The target is an acyl-CoA thioesterase from Verrucomicrobiota, and the sequence shown may be only one domain of it. Enzymes of this family split acyl-CoA thioesters into a free acid and coenzyme A. The binder is a nanobody, a single antibody domain that usually grips its target through three loops, CDR1, CDR2 and CDR3.

Target sequence: MEASIKIKVPFYDLDPMNVVWHGNYVKYFEQARCALLNELQFNYPEMAKMGYAFPVVKMEVKYIRPSEFEQEILVKAKLVDSENYLHVKYLITDAVTGAKICEAQTKQMCVSLTKKTSYFELPTEVLKKLKSI
Starting nanobody sequence: QVQLQESGGGLVQSGGSLRLSCAASRNISIFFVIGWYRQAPGNQRELVASIVDKGYIGYVDSVKGRFTISRDIAENTVYLQMNSLNPEDTAVYYCKGEDYSDIDDPEYWGKGTQVTVSS

The two are predicted to dock like this:
């Protein structure tokens, strides 16, 4: 399962070198992840209705090329099969040339909102949502 | 190993049209990006048009509104419809595919097809 969004880089995401500040890529990952979760009908409101939260517990980012003001970039989020985490991989490319800009991944742990406990293995009802495709 | 072969080039008068084809020896769905580049004499090779991922289309400004890129996955072919041609479009046109699913991100080029636009 995967989803993509296209972003036109806004001026306020730039650092003093006129490229996207490295931390702002995390916002782009989240936007693509939300698009993916919407396709699964399992975005954050649906998680909360089921009694769960999914904090990010690990993130890895590889910065390959910079991106600039008004550059159009494609942010792709792909669900990775996992019994233990909501695991998502990301690829950011120039939307015109297809050149790689950034690669990343996140892992989110399932936490019960009522019991205040973490799940080492994903609950069955969560696994069904992740595999509903 | 993928082979790309362009066809459809030739001589055309200013204001005319040509359609280029790029036939792939294997399934073009393996390419994260596939598209057209051109090189005029004395210049560097430049991007013209591309299809990125599952269908995001990009054009350089100089061809927007005149050129249309498309693909036929069943025929393993990518097309470039070139309308309202002018002498500045004269170049060798190359097809390029990039496969980001492999370890070294291989890229593949066709041999090129000449487009000449007379005034």
């Amino acid at each position: 399962m995967e989803a993509s969004i296209k972003i036109k880089v806004p001026f306020y995401d730039l650092d003093p070198m006129n490229v996207v500040w490295h931390g702002n890529y995390v916002k782009y990952f989240e936007q693509a992840r939300c698009a993916l979760l919407n396709e699964l009908q399992f975005n954050y409101p649906e998680m909360a209705k089921m009694g769960y939260a999914f904090p990010v517990v690990k993130m890895e980012v590889k910065y390959i090329r910079p991106s600039e003001f008004e550059q159009e970039i494609l942010v792709k989020a792909k669900l990775v099969d996992s019994e233990n985490y909501l695991h998502v991989k990301y690829l950011i490319t120039d939307a015109v040339t297809g050149a790689k800009i950034c690669e990343a991944q996140t892992k989110q742990m399932c936490v019960s909102l009522t019991k205040k406990t973490s799940y080492f293995e994903l609950p069955t009802e969560v696994l069904k949502k992740l595999k509903s495709i | 190993q993928v082979q790309l072969q362009e066809s459809g080039g030739g001589l055309v008068q200013s204001g005319g049209s040509l359609r280029l084809s790029c036939a792939a020896s294997r399934n073009i769905s393996i390419f994260f990006v596939i598209g057209w580049y051109r090189q005029a004499p004395g210049n560097q090779r430049e991007l013209v048009a591309s299809i990125v991922d599952k269908g995001y289309i990009g054009y350089v400004d100089s061809v927007k509104g005149r050129f249309t890129i498309s693909r036929d996955i069943a025929e393993n072919t990518v097309y470039l419809q070139m309308n309202s041609l002018n002498p500045e479009d004269t170049a060798v046109y190359y097809c390029k595919g990039e496969d980001y699913s492999d370890i070294d991100d291989p890229e593949y080029w066709g041999k090129g097809t000449q487009v000449t636009v007379s005034s």

Residues are numbered sequentially along each chain as shown, not by an antibody scheme. The structures and the changes in binding described here all come from computation, not from experiments, so whether any of these nanobodies really binds is unknown.

The site on the target joins a patch of strands to a neighboring loop. The strands offer acidic E2, basic K76, polar S4 and T93, and greasy L74 and L91. The loop runs from A95 to K100, with small residues such as G98 and a basic end at K100. In the starting model, the nanobody's CDR1 places F32 against L91 and T93, and V33 against G98. In CDR2, D53 pairs with K76 and K54 with E2, while V52 and Y56 lie over L74. In CDR3, Y100 and D105 meet the K100 end of the loop. L47, from the framework, rests on V96 and T97.

Each design below is compared with the parent sequence, meaning the best one so far. At first, that is the starting nanobody.

What does E98V do, replacing an acidic CDR3 side chain with a small greasy one?

Prediction: the substitution is predicted to improve binding, and V98 joins the parent sequence. E98 has only a glancing contact with the target's T97, and V98 has no lasting contact at all. The contacts therefore don't explain the gain. An effect on the loop itself is possible, but nothing here shows it.

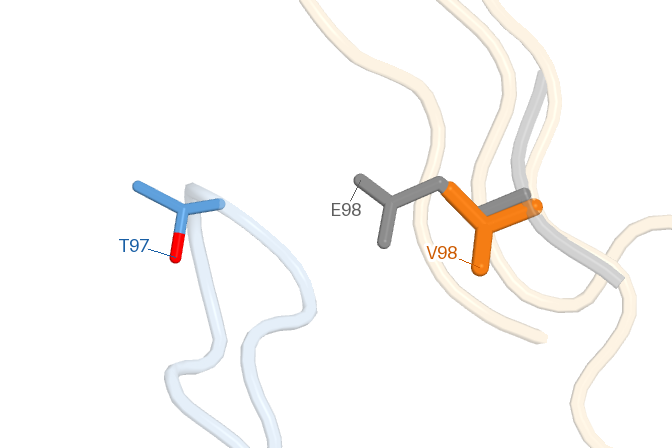
Close-up of E98V with target residue T97, the old side chain in gray, the new one in orange and the target in blue. Throughout, dashed lines are the polar contacts of just the one model drawn; only those that persist from model to model count as bonds in the text.

In CDR2, Y56 is a large aromatic residue. How does Y56Q fare, with a polar, non-aromatic side chain instead?

Prediction: Y56Q is strongly disfavored by the calculation, and the parent sequence keeps Y56. In the parent, Y56 lies against K6 and L74 of the target. With Q56 the model no longer settles on a reliable placement, so no new contacts can be read. The likely reason is the loss of the aromatic ring that covers L74.

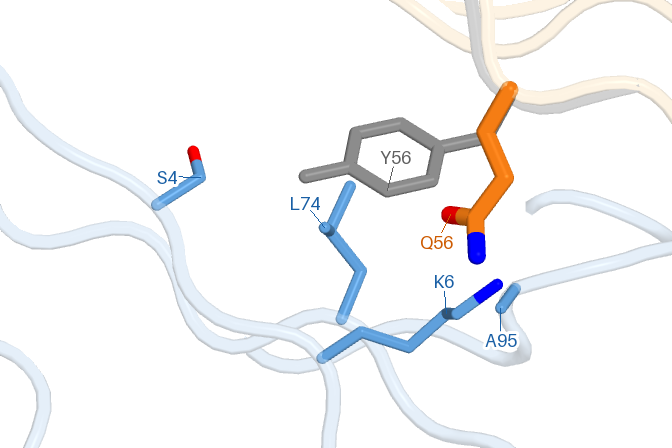
Close-up of Y56Q, laid onto the earlier design's pose, with target residues S4, K6, L74 and A95.

D105 sits late in CDR3 and carries a negative charge. What follows from D105Y, which trades that charge for an aromatic ring?

Prediction: binding is predicted to be severely impaired, so D105 stays. It forms a salt bridge with the target's K100 and also rests against it. Tyrosine is neutral and cannot replace that charge pairing, which probably accounts for much of the loss. The model gives no dependable position for Y105.

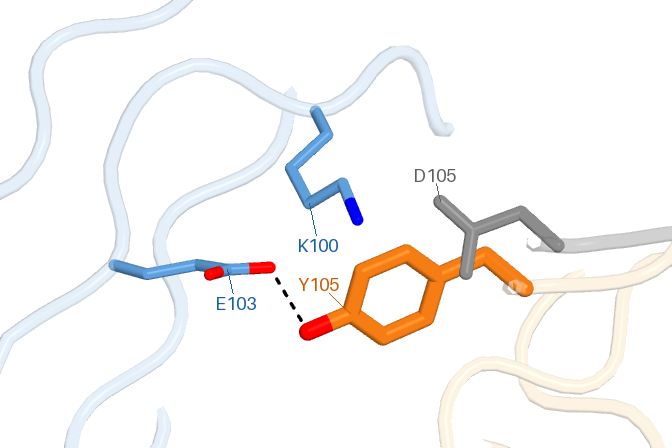
Close-up of D105Y with target residues K100 and E103.

Y100 is another CDR3 aromatic. Can Q100, polar but without a ring, take its place?

Prediction: no, Y100Q is predicted to impair binding greatly, and the parent sequence is unchanged. The side chain of Y100 hydrogen-bonds to the backbone of the target's G98 and K100 and also packs against both residues. Glutamine can form hydrogen bonds too, so the missing aromatic surface is the likelier problem. No trustworthy pose emerges to show what Q100 would touch.

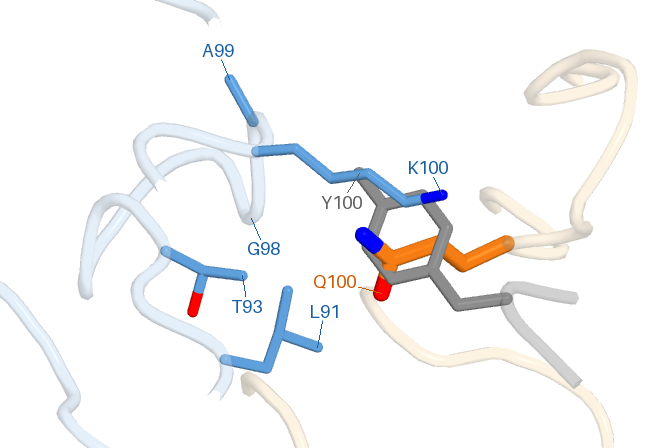
Close-up of Y100Q with target residues L91, T93, G98, A99 and K100.

The target is basic at K100. Does Y100E, which puts an acid at the same CDR3 position, make use of that?

Prediction: the calculation disfavors Y100E by a wide margin, and Y100 remains. An opposite charge near K100 sounds attractive, yet it evidently does not make up for what tyrosine provides against G98 and K100. Like glutamine, glutamate lacks an aromatic ring, which fits both results. Here too the modelled placement is unreliable.

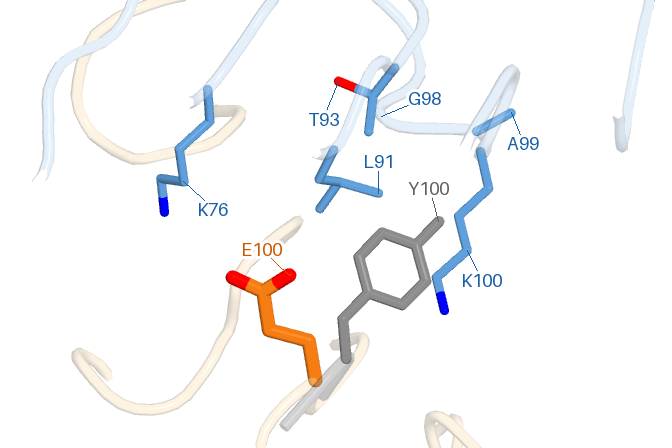
Close-up of Y100E, laid onto the earlier design's pose, with target residues K76, L91, T93, G98, A99 and K100.

What is the effect of K54G, which strips a long, positively charged side chain from CDR2?

Prediction: K54G is predicted to impair binding badly, so the parent sequence retains K54. That lysine lies along the target's E2 and forms a salt bridge with it. Glycine has no side chain with which to do either, and the loss of charge pairing is the probable cause. The model finds no convincing arrangement for the altered nanobody.

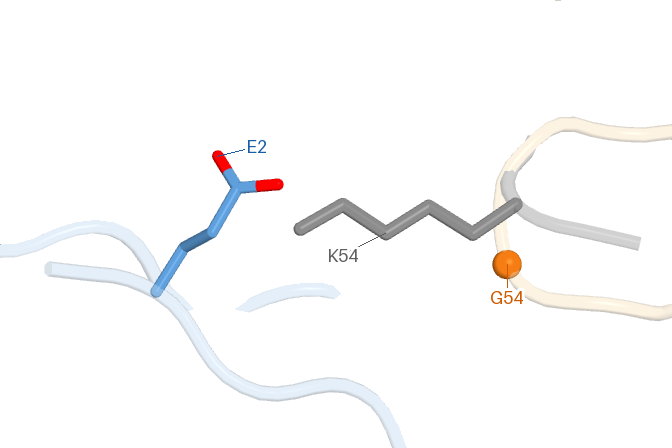
Close-up of K54G, laid onto the earlier design's pose, with target residue E2.

S50, at the start of the CDR2 contacts, is small and polar. What does S50N change, given that asparagine is somewhat larger but still polar?

Prediction: almost nothing, since predicted binding is about the same, and the parent sequence keeps S50. The serine side chain hydrogen-bonds to the backbone of the target's V96. Asparagine keeps that bond and adds one to the backbone of T97. The extra bond brings no predicted gain, a reminder that more contacts need not mean tighter binding.

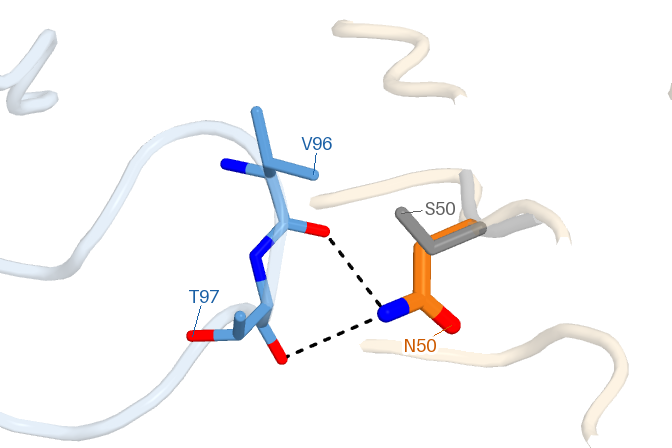
Close-up of S50N with target residues V96 and T97.

And if the same position receives the largest side chain of all, in S50W?

Prediction: this substitution is heavily disfavored by the calculation, and S50 stays in place. Serine's bond to the V96 backbone belongs to a small side chain, and tryptophan is probably too bulky for the space. The model offers no stable pose in which to check this.

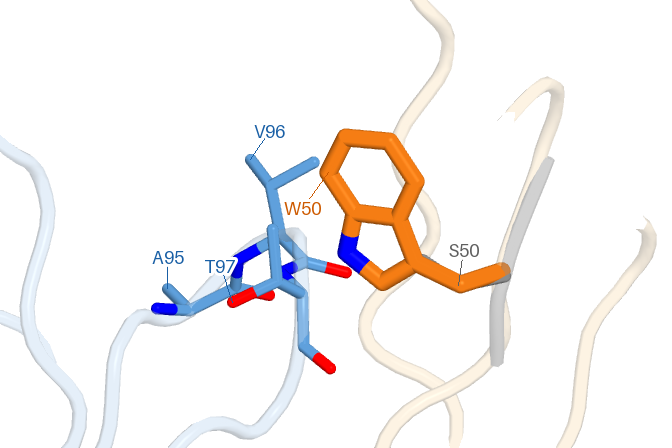
Close-up of S50W, laid onto the earlier design's pose, with target residues A95, V96 and T97.

D53 is an acidic CDR2 residue. What does D53A do when it removes the charge and leaves only a methyl group?

Prediction: binding is predicted to suffer a large loss, and the parent sequence holds on to D53. In the parent, D53 forms a salt bridge with the target's K76, packs against it and hydrogen-bonds to S4, although it also sits near the like-charged E2. A53 merely grazes L74. The neighboring K54 loses its salt bridge with E2 as well. Lost charge pairing is the likely reason, and it reaches beyond the substituted residue.

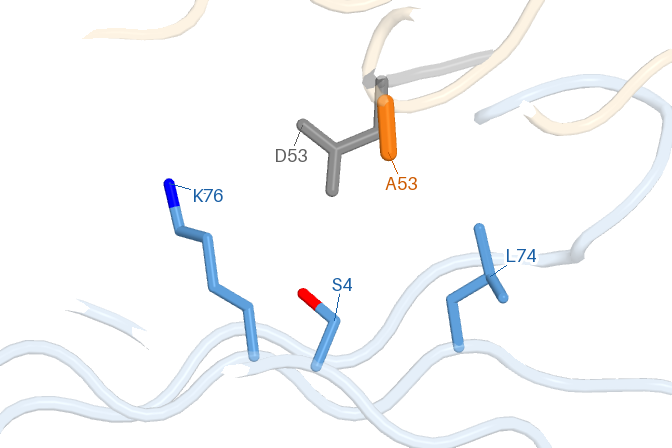
Close-up of D53A with target residues S4, L74 and K76.

How does S50V compare, being modest in size but nonpolar?

Prediction: S50V is predicted to impair binding severely, so serine is kept once more. Valine's side chain cannot form the hydrogen bond that serine makes to the V96 backbone. Taken with the asparagine and tryptophan results, this suggests that position 50 needs a side chain both polar and fairly small. The pose itself is too uncertain to show more.

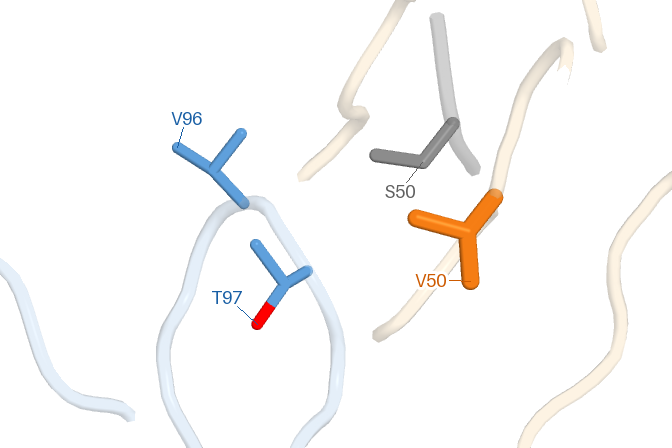
Close-up of S50V with target residues V96 and T97.

V52 lies in the middle of CDR2. What happens with V52T, which is nearly the same size but carries a hydroxyl group?

Prediction: the calculation strongly disfavors it, and V52 remains in the parent sequence. Valine packs on L74 and G98 of the target. Threonine fills a similar volume, so its added polarity against a greasy surface is the likely fault. No firm placement is available for T52.

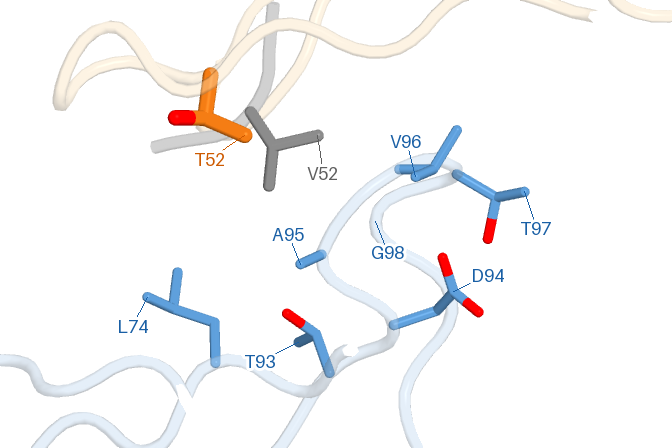
Close-up of V52T, laid onto the earlier design's pose, with target residues L74, T93, D94, A95, V96, T97 and G98.

Back at position 56, what does Y56H do, giving a smaller and more polar ring?

Prediction: predicted binding is essentially unchanged, and the parent sequence keeps Y56. Histidine still packs on the target's L74 but gives up the contact with K6. Since glutamine fails here and histidine does not, an aromatic ring over L74 seems to matter more than tyrosine in particular.

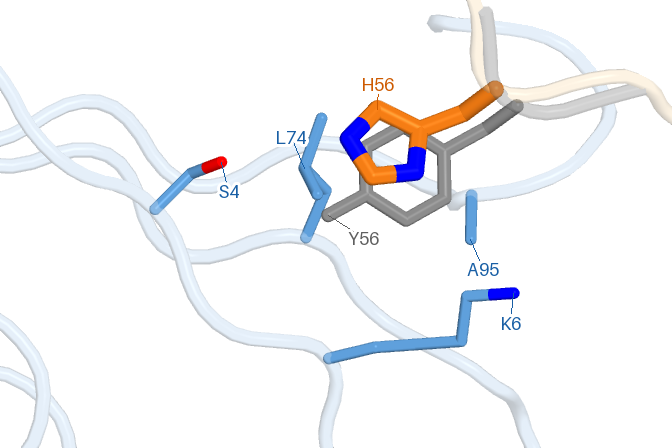
Close-up of Y56H with target residues S4, K6, L74 and A95.

What does V52I do, keeping position 52 greasy and making the side chain slightly larger?

Prediction: V52I is favored by the calculation, and I52 joins V98 in the parent sequence. Where valine reaches L74 and G98, isoleucine packs on those and on A95 and V96 too. The wider greasy contact is the probable source of the gain. It comes even though the neighboring D53 loses its hydrogen bond to S4.

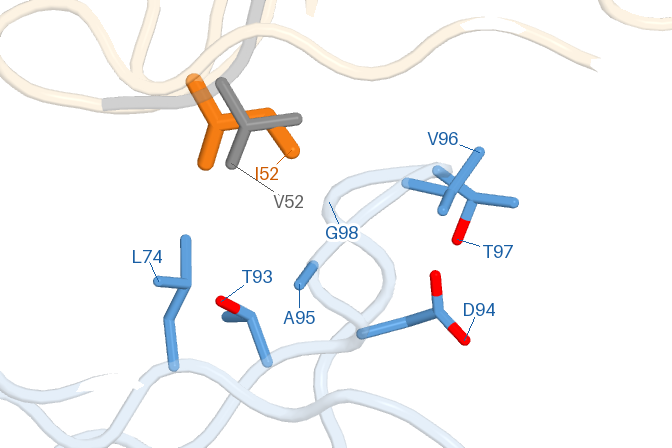
Close-up of V52I with target residues L74, T93, D94, A95, V96, T97 and G98.

D99 stands between V98 and Y100 in CDR3. What is the result of D99I, where a greasy side chain replaces an acidic one?

Prediction: the substitution is predicted to improve binding, and the parent sequence now carries V98, I52 and I99. Neither D99 nor I99 has a lasting contact with the target, and nearby Y100 even stops packing on G98. The contacts leave this gain unexplained.

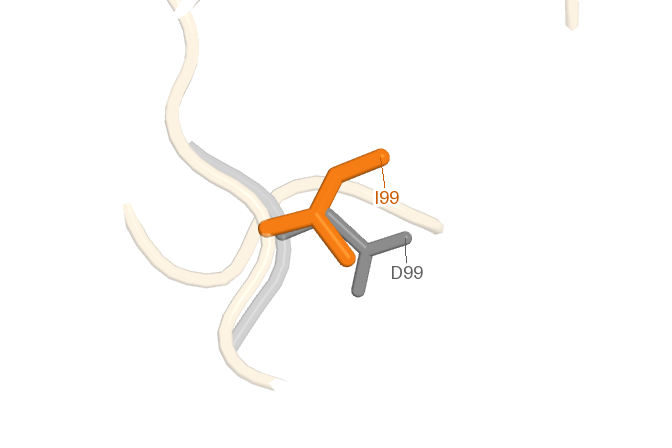
Close-up of D99I, where no target residue is close enough to be drawn.

V33 is a greasy CDR1 residue. What does V33G do by removing its side chain?

Prediction: V33G is predicted to impair binding by a large margin, and V33 is retained. Valine packs on the target's G98, and glycine has no side chain to fill that space, which probably explains the loss. The model cannot place the altered nanobody with any assurance.

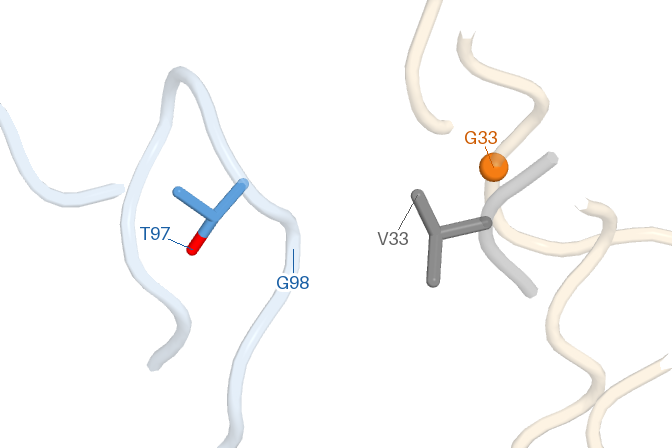
Close-up of V33G with target residues T97 and G98.

The overall best is therefore the parent sequence as it now stands: the starting nanobody with E98V, V52I and D99I. Its predicted binding is far better than at the start, and the model is confident of its interface.

Final nanobody sequence: QVQLQESGGGLVQSGGSLRLSCAASRNISIFFVIGWYRQAPGNQRELVASIIDKGYIGYVDSVKGRFTISRDIAENTVYLQMNSLNPEDTAVYYCKGVIYSDIDDPEYWGKGTQVTVSS

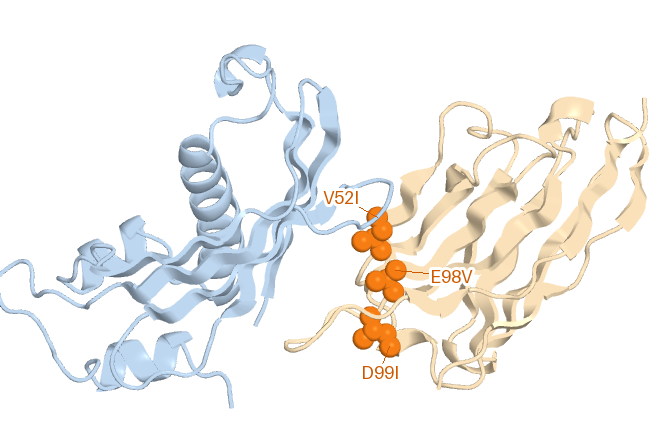
The whole final complex, with the target in pale blue, the binder in pale orange and the side chains that differ from the start as orange spheres.

What, then, does this target want from a binder? The predictions favor matching its charges. An acid at 53 faces K76, a base at 54 faces E2, and an acid at 105 faces K100; the one substitution tried at each place removed the charge and was costly.

Between those charges, the predictions favor close-fitting greasy contact. Position 52 does best with isoleucine, over L74 and the loop from A95 to G98, and does poorly with polar threonine. Position 33 needs more than glycine against G98. Position 56 accepts tyrosine or histidine over L74 but not glutamine. Tyrosine at 100 is favored over both glutamine and glutamate, so a charge opposite to K100 is no substitute there. Position 50 suits a small or medium polar side chain near the V96 backbone, not a nonpolar or very bulky one. F32 and L47 also touch the target, but no substitution tests them.

Positions 98 and 99 call for more caution. Replacing an acid with a greasy residue is predicted to help at each, but only one replacement was tried at either place, and the contacts do not say why. The things to avoid, as the predictions have it, are lost charge pairs, polar groups on the greasy patch and missing side chains where the loop needs cover.